# Minibinder substitutions against a PrcB family protein

The starting design is an 80-residue minibinder directed at a protease complex subunit PrcB family protein from Nevskiaceae, possibly a single domain of it. Every structure and outcome here comes from a computational prediction of the interface, and none from an experiment.

Target sequence: MKFWSSALLAMLLSGCASDLGWSLMFASEKKVEVRELARANVCGTQQELSAVSLFADAAEVERWQQSRGLHLIDTGAMPAGPYALVEMGLRPSSGYGVVISRKAGIRKDMLVLSSTYFSPAEGSTQAQVETSPCVLMALPPDFYRAVVVMNQSGVVQASTLNKE

Starting design: MKLSDLNFSDLSIRDSIARFLGSNFPDLFEGSILAIVEAIIARRGGVSDEKIRAALEKVDENPEDYDDAEAASALYDALQ

The two are predicted to dock like this:
Amino acid sequence: MKFWSSALLAMLLSGCASDLGWSLMFASEKKVEVRELARANVCGTQQELSAVSLFADAAEVERWQQSRGLHLIDTGAMPAGPYALVEMGLRPSSGYGVVISRKAGIRKDMLVLSSTYFSPAEGSTQAQVETSPCVLMALPPDFYRAVVVMNQSGVVQASTLNKE
Amino acid sequence: MKLSDLNFSDLSIRDSIARFLGSNFPDLFEGSILAIVEAIIARRGGVSDEKIRAALEKVDENPEDYDDAEAASALYDALQ
């Protein structure tokens, strides 16, 4: 009868690192929702690395899209900010993209966006034209000091500090 | 829309997959559906149409288990 208790205690004791993970995981995560507003396959960047940019209001989004020579969205019709732009970066063909989960979390004052990055299969037929996929997201008004974009394998693809 | 309604020999297969996802996954954004369709089509030619159908069948077993990125991940990973 006492032996199951010993087995449970052994599993708990072997989890000293999990005690820290338990504290971080349960005490600090706030579940929030984010929402896709717009996307395009050509977003005017020459940078190959993925990036995330923050905009406080619709005027910042408008200035950004004008600076890229884009009309991604009617900024007068957007819900209130703030916003994030997730850019995959410059790619050599069609078949690349990123999808952002509407379920996000704030953990240790970081807003973590969950995503799936995809690329074309070897041997597939793709248009041989440069692309640069991006997705504009509406963010919650919660407090966070940084935004992090994680892919499906838990790898950070992009991050930025929230200067506001 | 049923999975059996998909005809991979049809030139409109892109639109058919989009309609399938839109009808069976009502919580996905339209933009996400289109991006997921492009991810599936980008894997085509490297995998068989039967494998694509099997991946769609798997996620369709429990469509409420998936948000946009989870659906994309499950389909993309099932197609290598």

The binder rests mainly on helices 2 and 4. Helix 4 lies across the target strands bearing V99 and T116, while helix 2 runs past target F118 to the loop around P120 and A121. At one edge, binder D68 forms a salt bridge with target R102. Each mutant is built on, and compared with, the best design so far, called the current lead.

## 1. D27G/I36F/E70R

Binder D27, in a loop, hydrogen-bonds through its backbone to target R102. Binder I36 in helix 2 has no consistent target contact, and E70 in helix 4 only grazes target K103. The combination is predicted to impair binding, and no reliable complex emerges. A looser loop, a bulkier helix residue or a positive charge near K103 could each be responsible.

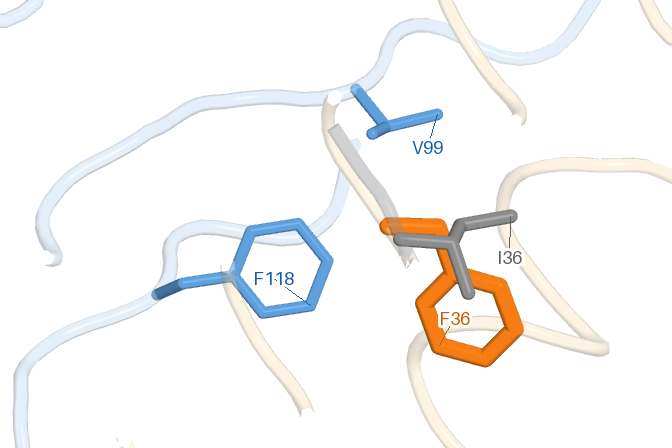
I36F near target V99 and F118, with the old side chain in gray, the new one in orange and target residues in blue. These views use one predicted model apiece and draw its polar contacts as dashes; the description keeps to bonds found in a majority of the models.

## 2. N62H

Binder N62 sits in a loop without any lasting contact with the target. The calculation is indifferent to histidine here, so the lead is unchanged. H62 also stays clear of the target, which probably explains the tolerance. The backbone hydrogen bond between binder A42 and target A121 disappears at no evident cost.

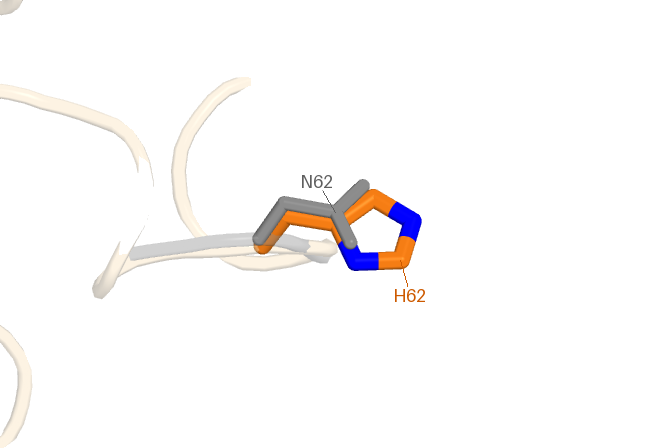
N62H, with no target residue close enough to be drawn.

## 3. R43F/A72T/Y76W

Binder R43 in helix 2 touches target A121. In helix 4, A72 rests against target V99 and T116, and Y76 meets target F118 while hydrogen-bonding to S119. This mutant is less likely to bind, by the model, which cannot place it with confidence. Tryptophan lacks the tyrosine hydroxyl and threonine may crowd the strands, but the effects cannot be separated.

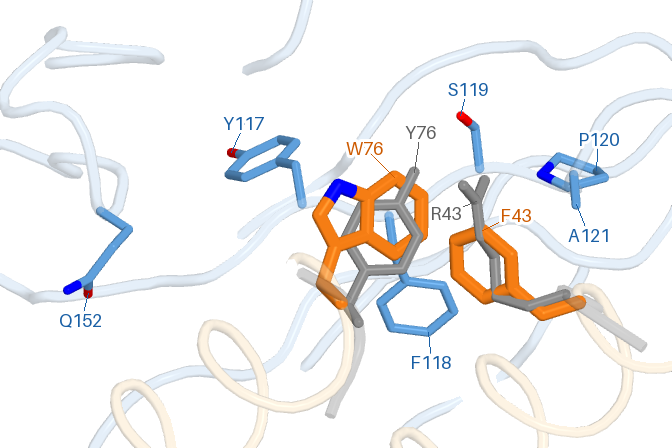
Y76W and R43F beside target Y117 to A121 and Q152.

## 4. S73Q

Binder S73, in helix 4, lies against target T116. With glutamine, the design is expected to be a weaker binder, and its placement becomes uncertain. The helix probably runs too close to the strand for a long side chain.

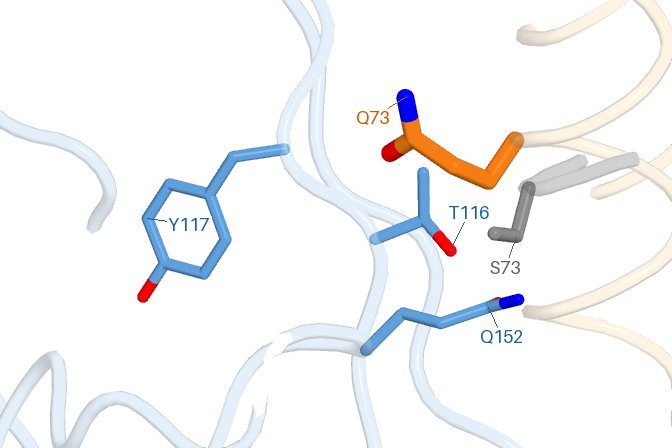
S73Q with target T116, Y117 and Q152.

## 5. S32Y/R43M/S73L

Binder S32, in helix 2, lightly brushes target E36, R39 and V99. Binder R43 and S73 touch target A121 and T116, respectively. Together the substitutions are predicted to be very damaging, leaving no dependable binding mode. Added bulk at 32 and 73 is a plausible cause, though no single substitution can be blamed.

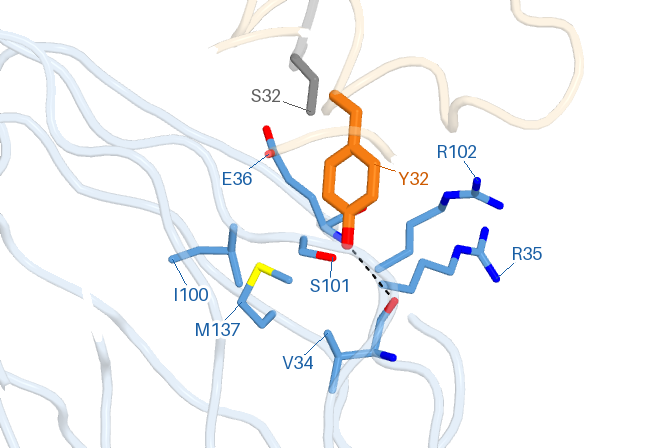
S32Y among target V34 to E36, I100 to R102 and M137.

## 6. S32T

Here binder S32, at the fringe of target E36, R39 and V99, changes alone. Threonine is disfavored by the calculation, and the model no longer settles on a pose. The hydroxyl is retained, so the extra methyl group may be too much for the space or may suit the helix poorly.

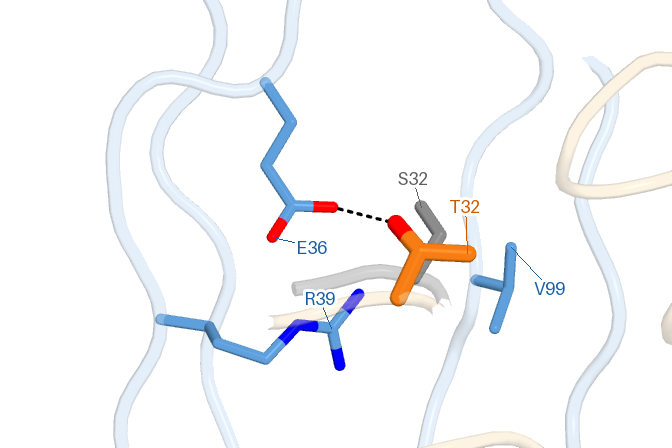
S32T with target E36, R39 and V99.

## 7. A42S/R43H/S73A

Binder A42, in helix 2, nestles against target G95 and P120, with backbone hydrogen bonds to A121 and S124. Binder R43 touches target A121, and binder S73 touches target T116. This set is predicted to improve binding and becomes the current lead.

S42 keeps the contacts with target G95, P120 and S124, but its backbone now bonds to Q126 in place of A121. H43 still meets target A121, and A73 reaches target Q152 as well as T116. Small residues at 42 and 73 plausibly preserve a close fit, although the gain belongs to the set as a whole.

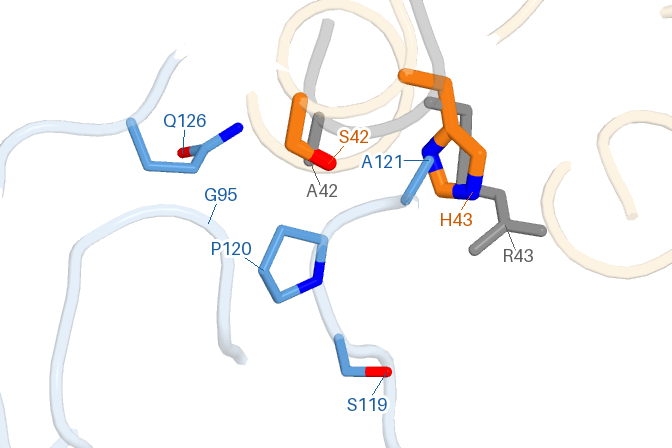
A42S and R43H with target G95, S119, P120, A121 and Q126.

## 8. D68N

Binder D68, in helix 4, makes the salt bridge with target R102. The asparagine mutant is far less likely to bind, by the model, and has no trustworthy pose. Since asparagine is about the same size but neutral, the lost charge is the likely reason.

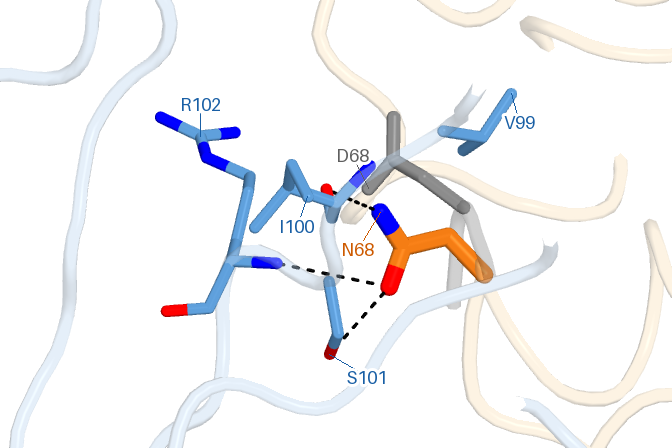
D68N beside target V99 to R102.

## 9. A73P

Binder A73 contacts target T116 and Q152 from helix 4. The calculation strongly disfavors proline and yields no convincing complex. Proline lacks the backbone amide hydrogen a helix needs, so it probably distorts this stretch of the binding surface.

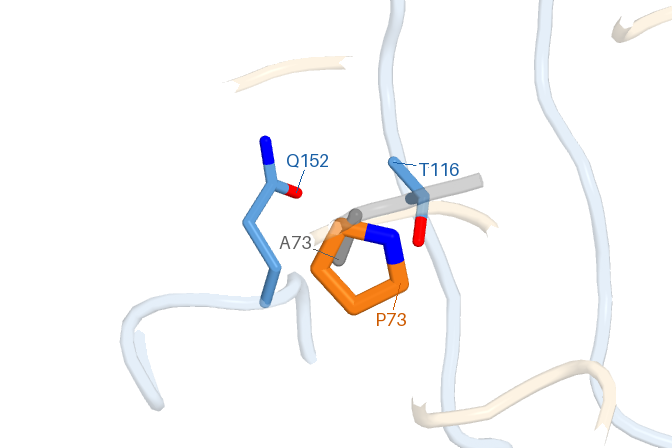
A73P with target T116 and Q152.

## 10. A69T

Binder A69, also in helix 4, fits against target S101 and S115, and its backbone hydrogen-bonds to target T116. Threonine is predicted to impair binding severely, and the binder's position becomes unclear. A branched side chain may hold the helix too far from the strands for that bond to form.

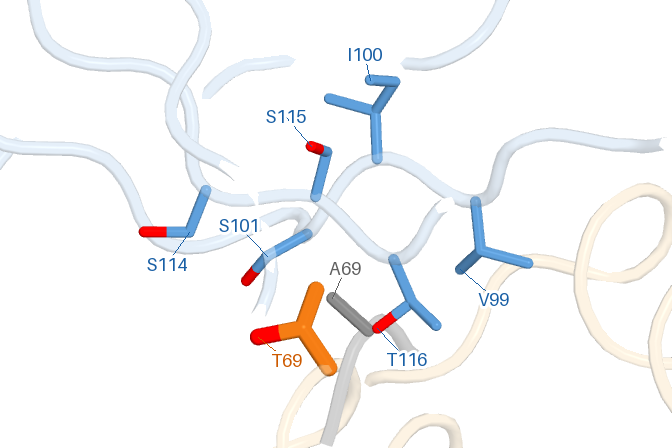
A69T against target V99 to S101 and S114 to T116.

## 11. S42T

Binder S42 lies against target G95 and P120, with backbone hydrogen bonds to S124 and Q126. A much weaker binder is expected from threonine, for which the model finds no secure arrangement. This nook accommodates alanine or serine but apparently has no room for a branch.

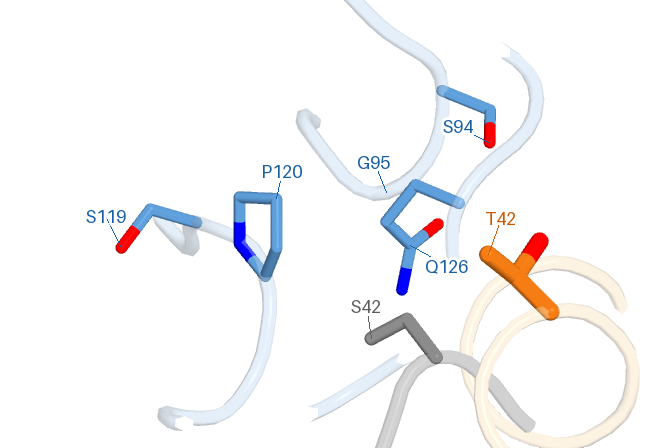
S42T with target S94, G95, S119, P120 and Q126.

## 12. F29Y/A35P/A39S

Binder F29, in a loop, leans on target R35, E36 and R102. Binder A35 and A39, in helix 2, both touch target F118. The triple substitution is predicted to be highly damaging, and the docking is unreliable. Proline may disrupt the helix, and serine offers the aromatic ring a more polar partner, but neither is tested alone.

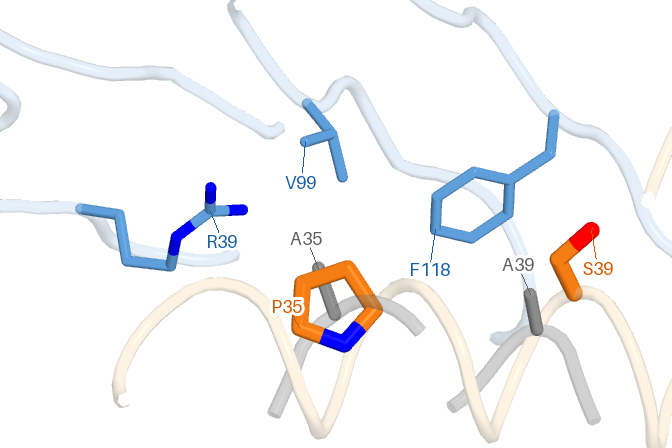
A35P and A39S with target R39, V99 and F118.

## 13. S32D

Aspartate replaces binder S32, which skims target E36, R39 and V99. This mutant is heavily disfavored by the calculation and lacks a credible pose. A salt bridge with target R39 is conceivable, but the acidic E36 is also close. As with threonine, the site may simply be too cramped.

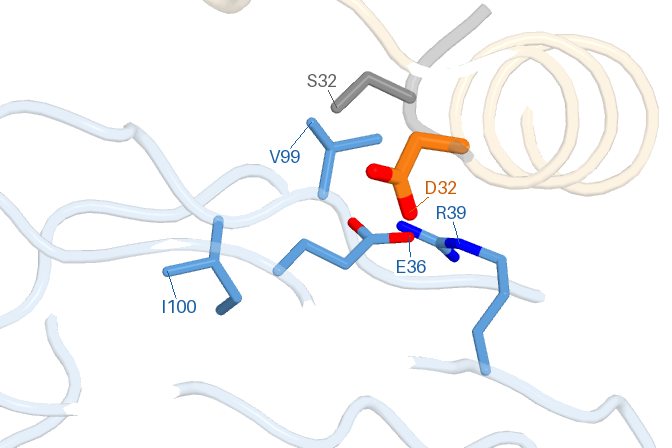
S32D laid onto the earlier design's pose, with target E36, R39, V99 and I100.

## 14. A69L

Leucine replaces binder A69, which meets target S101 and S115 and bonds to T116 through its backbone. By the model, binding becomes much less likely, with no well-defined complex. Leucine suits helices, so the result it shares with threonine points to lack of space.

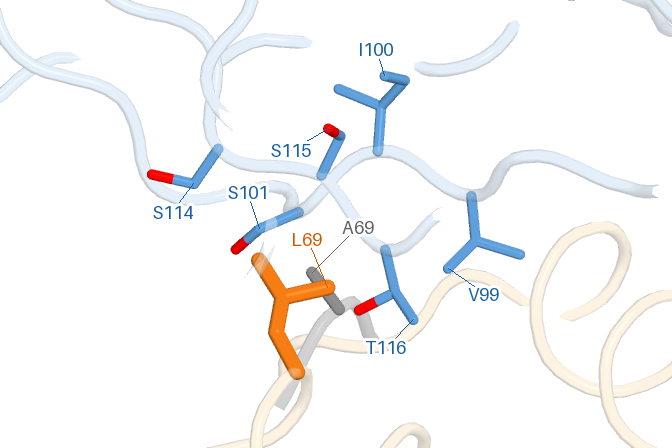
A69L against target V99 to S101 and S114 to T116.

## 15. S32V

Binder S32, in slight contact with target E36, R39 and V99, now becomes valine. The predicted damage is large, and the binding mode is again unresolved. Polar, acidic and hydrophobic replacements all fare poorly, suggesting that serine's small size matters more than its faint contacts imply.

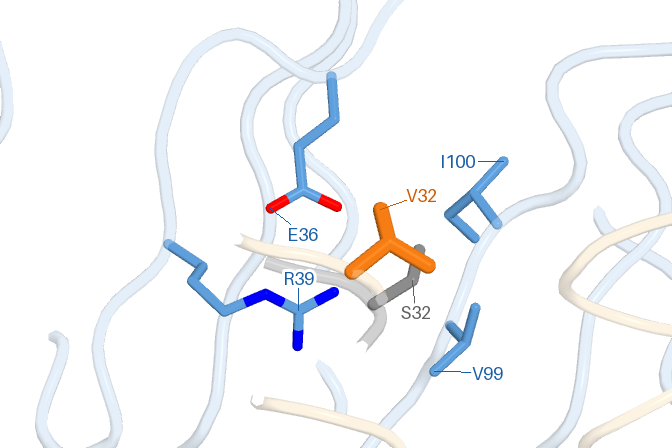
S32V with target E36, R39, V99 and I100.

## 16. G46A

Binder G46, in the loop after helix 2, just reaches target E122, G123 and S124. Alanine is predicted to be advantageous and is carried forward in the new lead. A46 only brushes target A121 and E122, so contacts do not explain the gain. Alanine may instead stiffen the loop.

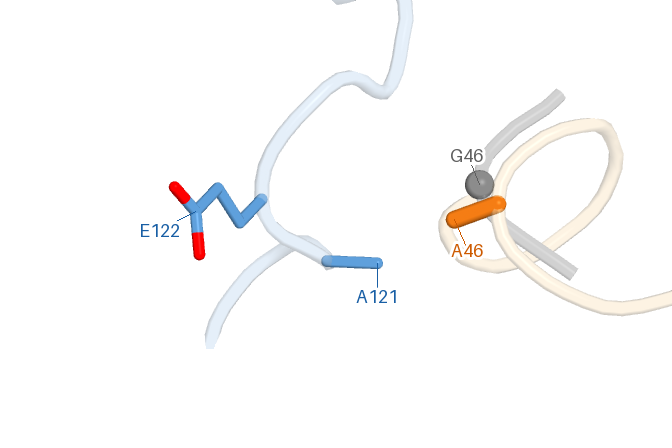
G46A with target A121 and E122.

## 17. L28E

Binder L28 is a loop residue with no persistent target contact. The glutamate mutant is expected to be a far weaker binder.

E28 does lie against target R102 and forms a salt bridge with it. However, binder D68 loses its own bridge to that arginine, and binder F29 loses contact with it too. The backbone hydrogen bond from binder G31 to target R39 also goes. The new acid seems to compete for R102, displacing a more valuable set of interactions.

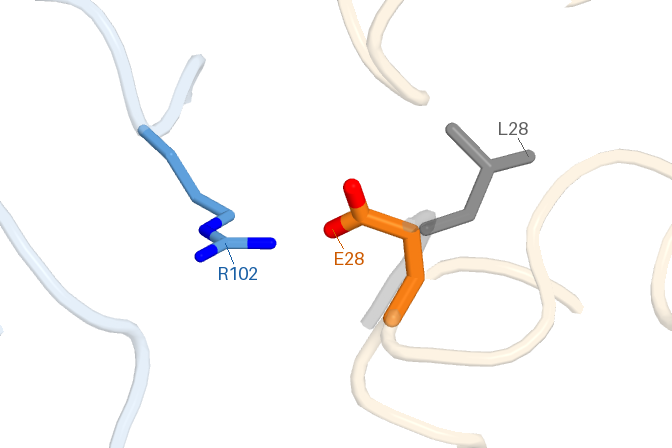
L28E with target R102.

## 18. A39L

Binder A39, in helix 2, touches target F118. Leucine is predicted to improve binding greatly, making this mutant the current lead.

L39 keeps the F118 contact, and binder E38 now meets that ring too. Binder S42 renews its contact with target G95 and the backbone hydrogen bond with A121, while binder F29 lets go of target E36. The larger hydrophobic side chain probably covers the aromatic ring more fully and helps seat helix 2.

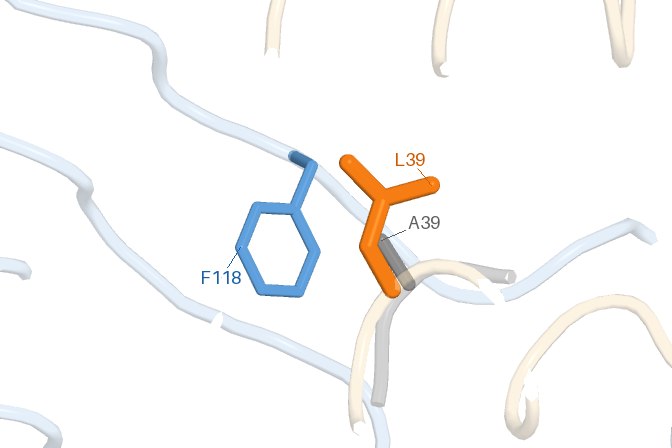
A39L with target F118.

## The final design

The best design overall carries A39L/A42S/R43H/G46A/S73A. It is expected to be a much stronger binder than the starting design, and its interface is modelled with confidence.

Final design: MKLSDLNFSDLSIRDSIARFLGSNFPDLFEGSILAIVELIISHRGAVSDEKIRAALEKVDENPEDYDDAEAAAALYDALQ

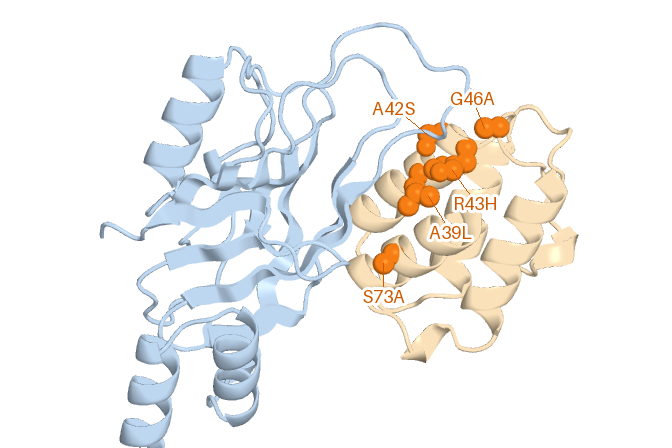
The whole final complex, with the target in pale blue, the binder in pale orange and side chains that differ from the start as orange spheres.

## What the predictions favor

Target F118 is the hydrophobic center of the site, surrounded by binder A35, E38, L39 and Y76. The predictions favor leucine over alanine at binder position 39, the one place where added bulk brings a large gain. Y76 also hydrogen-bonds to the backbone of target S119.

Where the helices approach the target closely, the predictions favor small side chains on the binder: serine at 32, serine or alanine at 42 and 73, and alanine at 69. Binder A72 fits this pattern, though it is never varied alone. Alanine is preferred to glycine at loop position 46, and H43 has support only as part of a set.

Target R102 is best served by the negative charge of binder D68, with binder D27 and F29 alongside. The changes to avoid are neutralizing D68, adding a competing acid at 28, placing proline in the contacting helices, and putting branched or long side chains at the tight positions.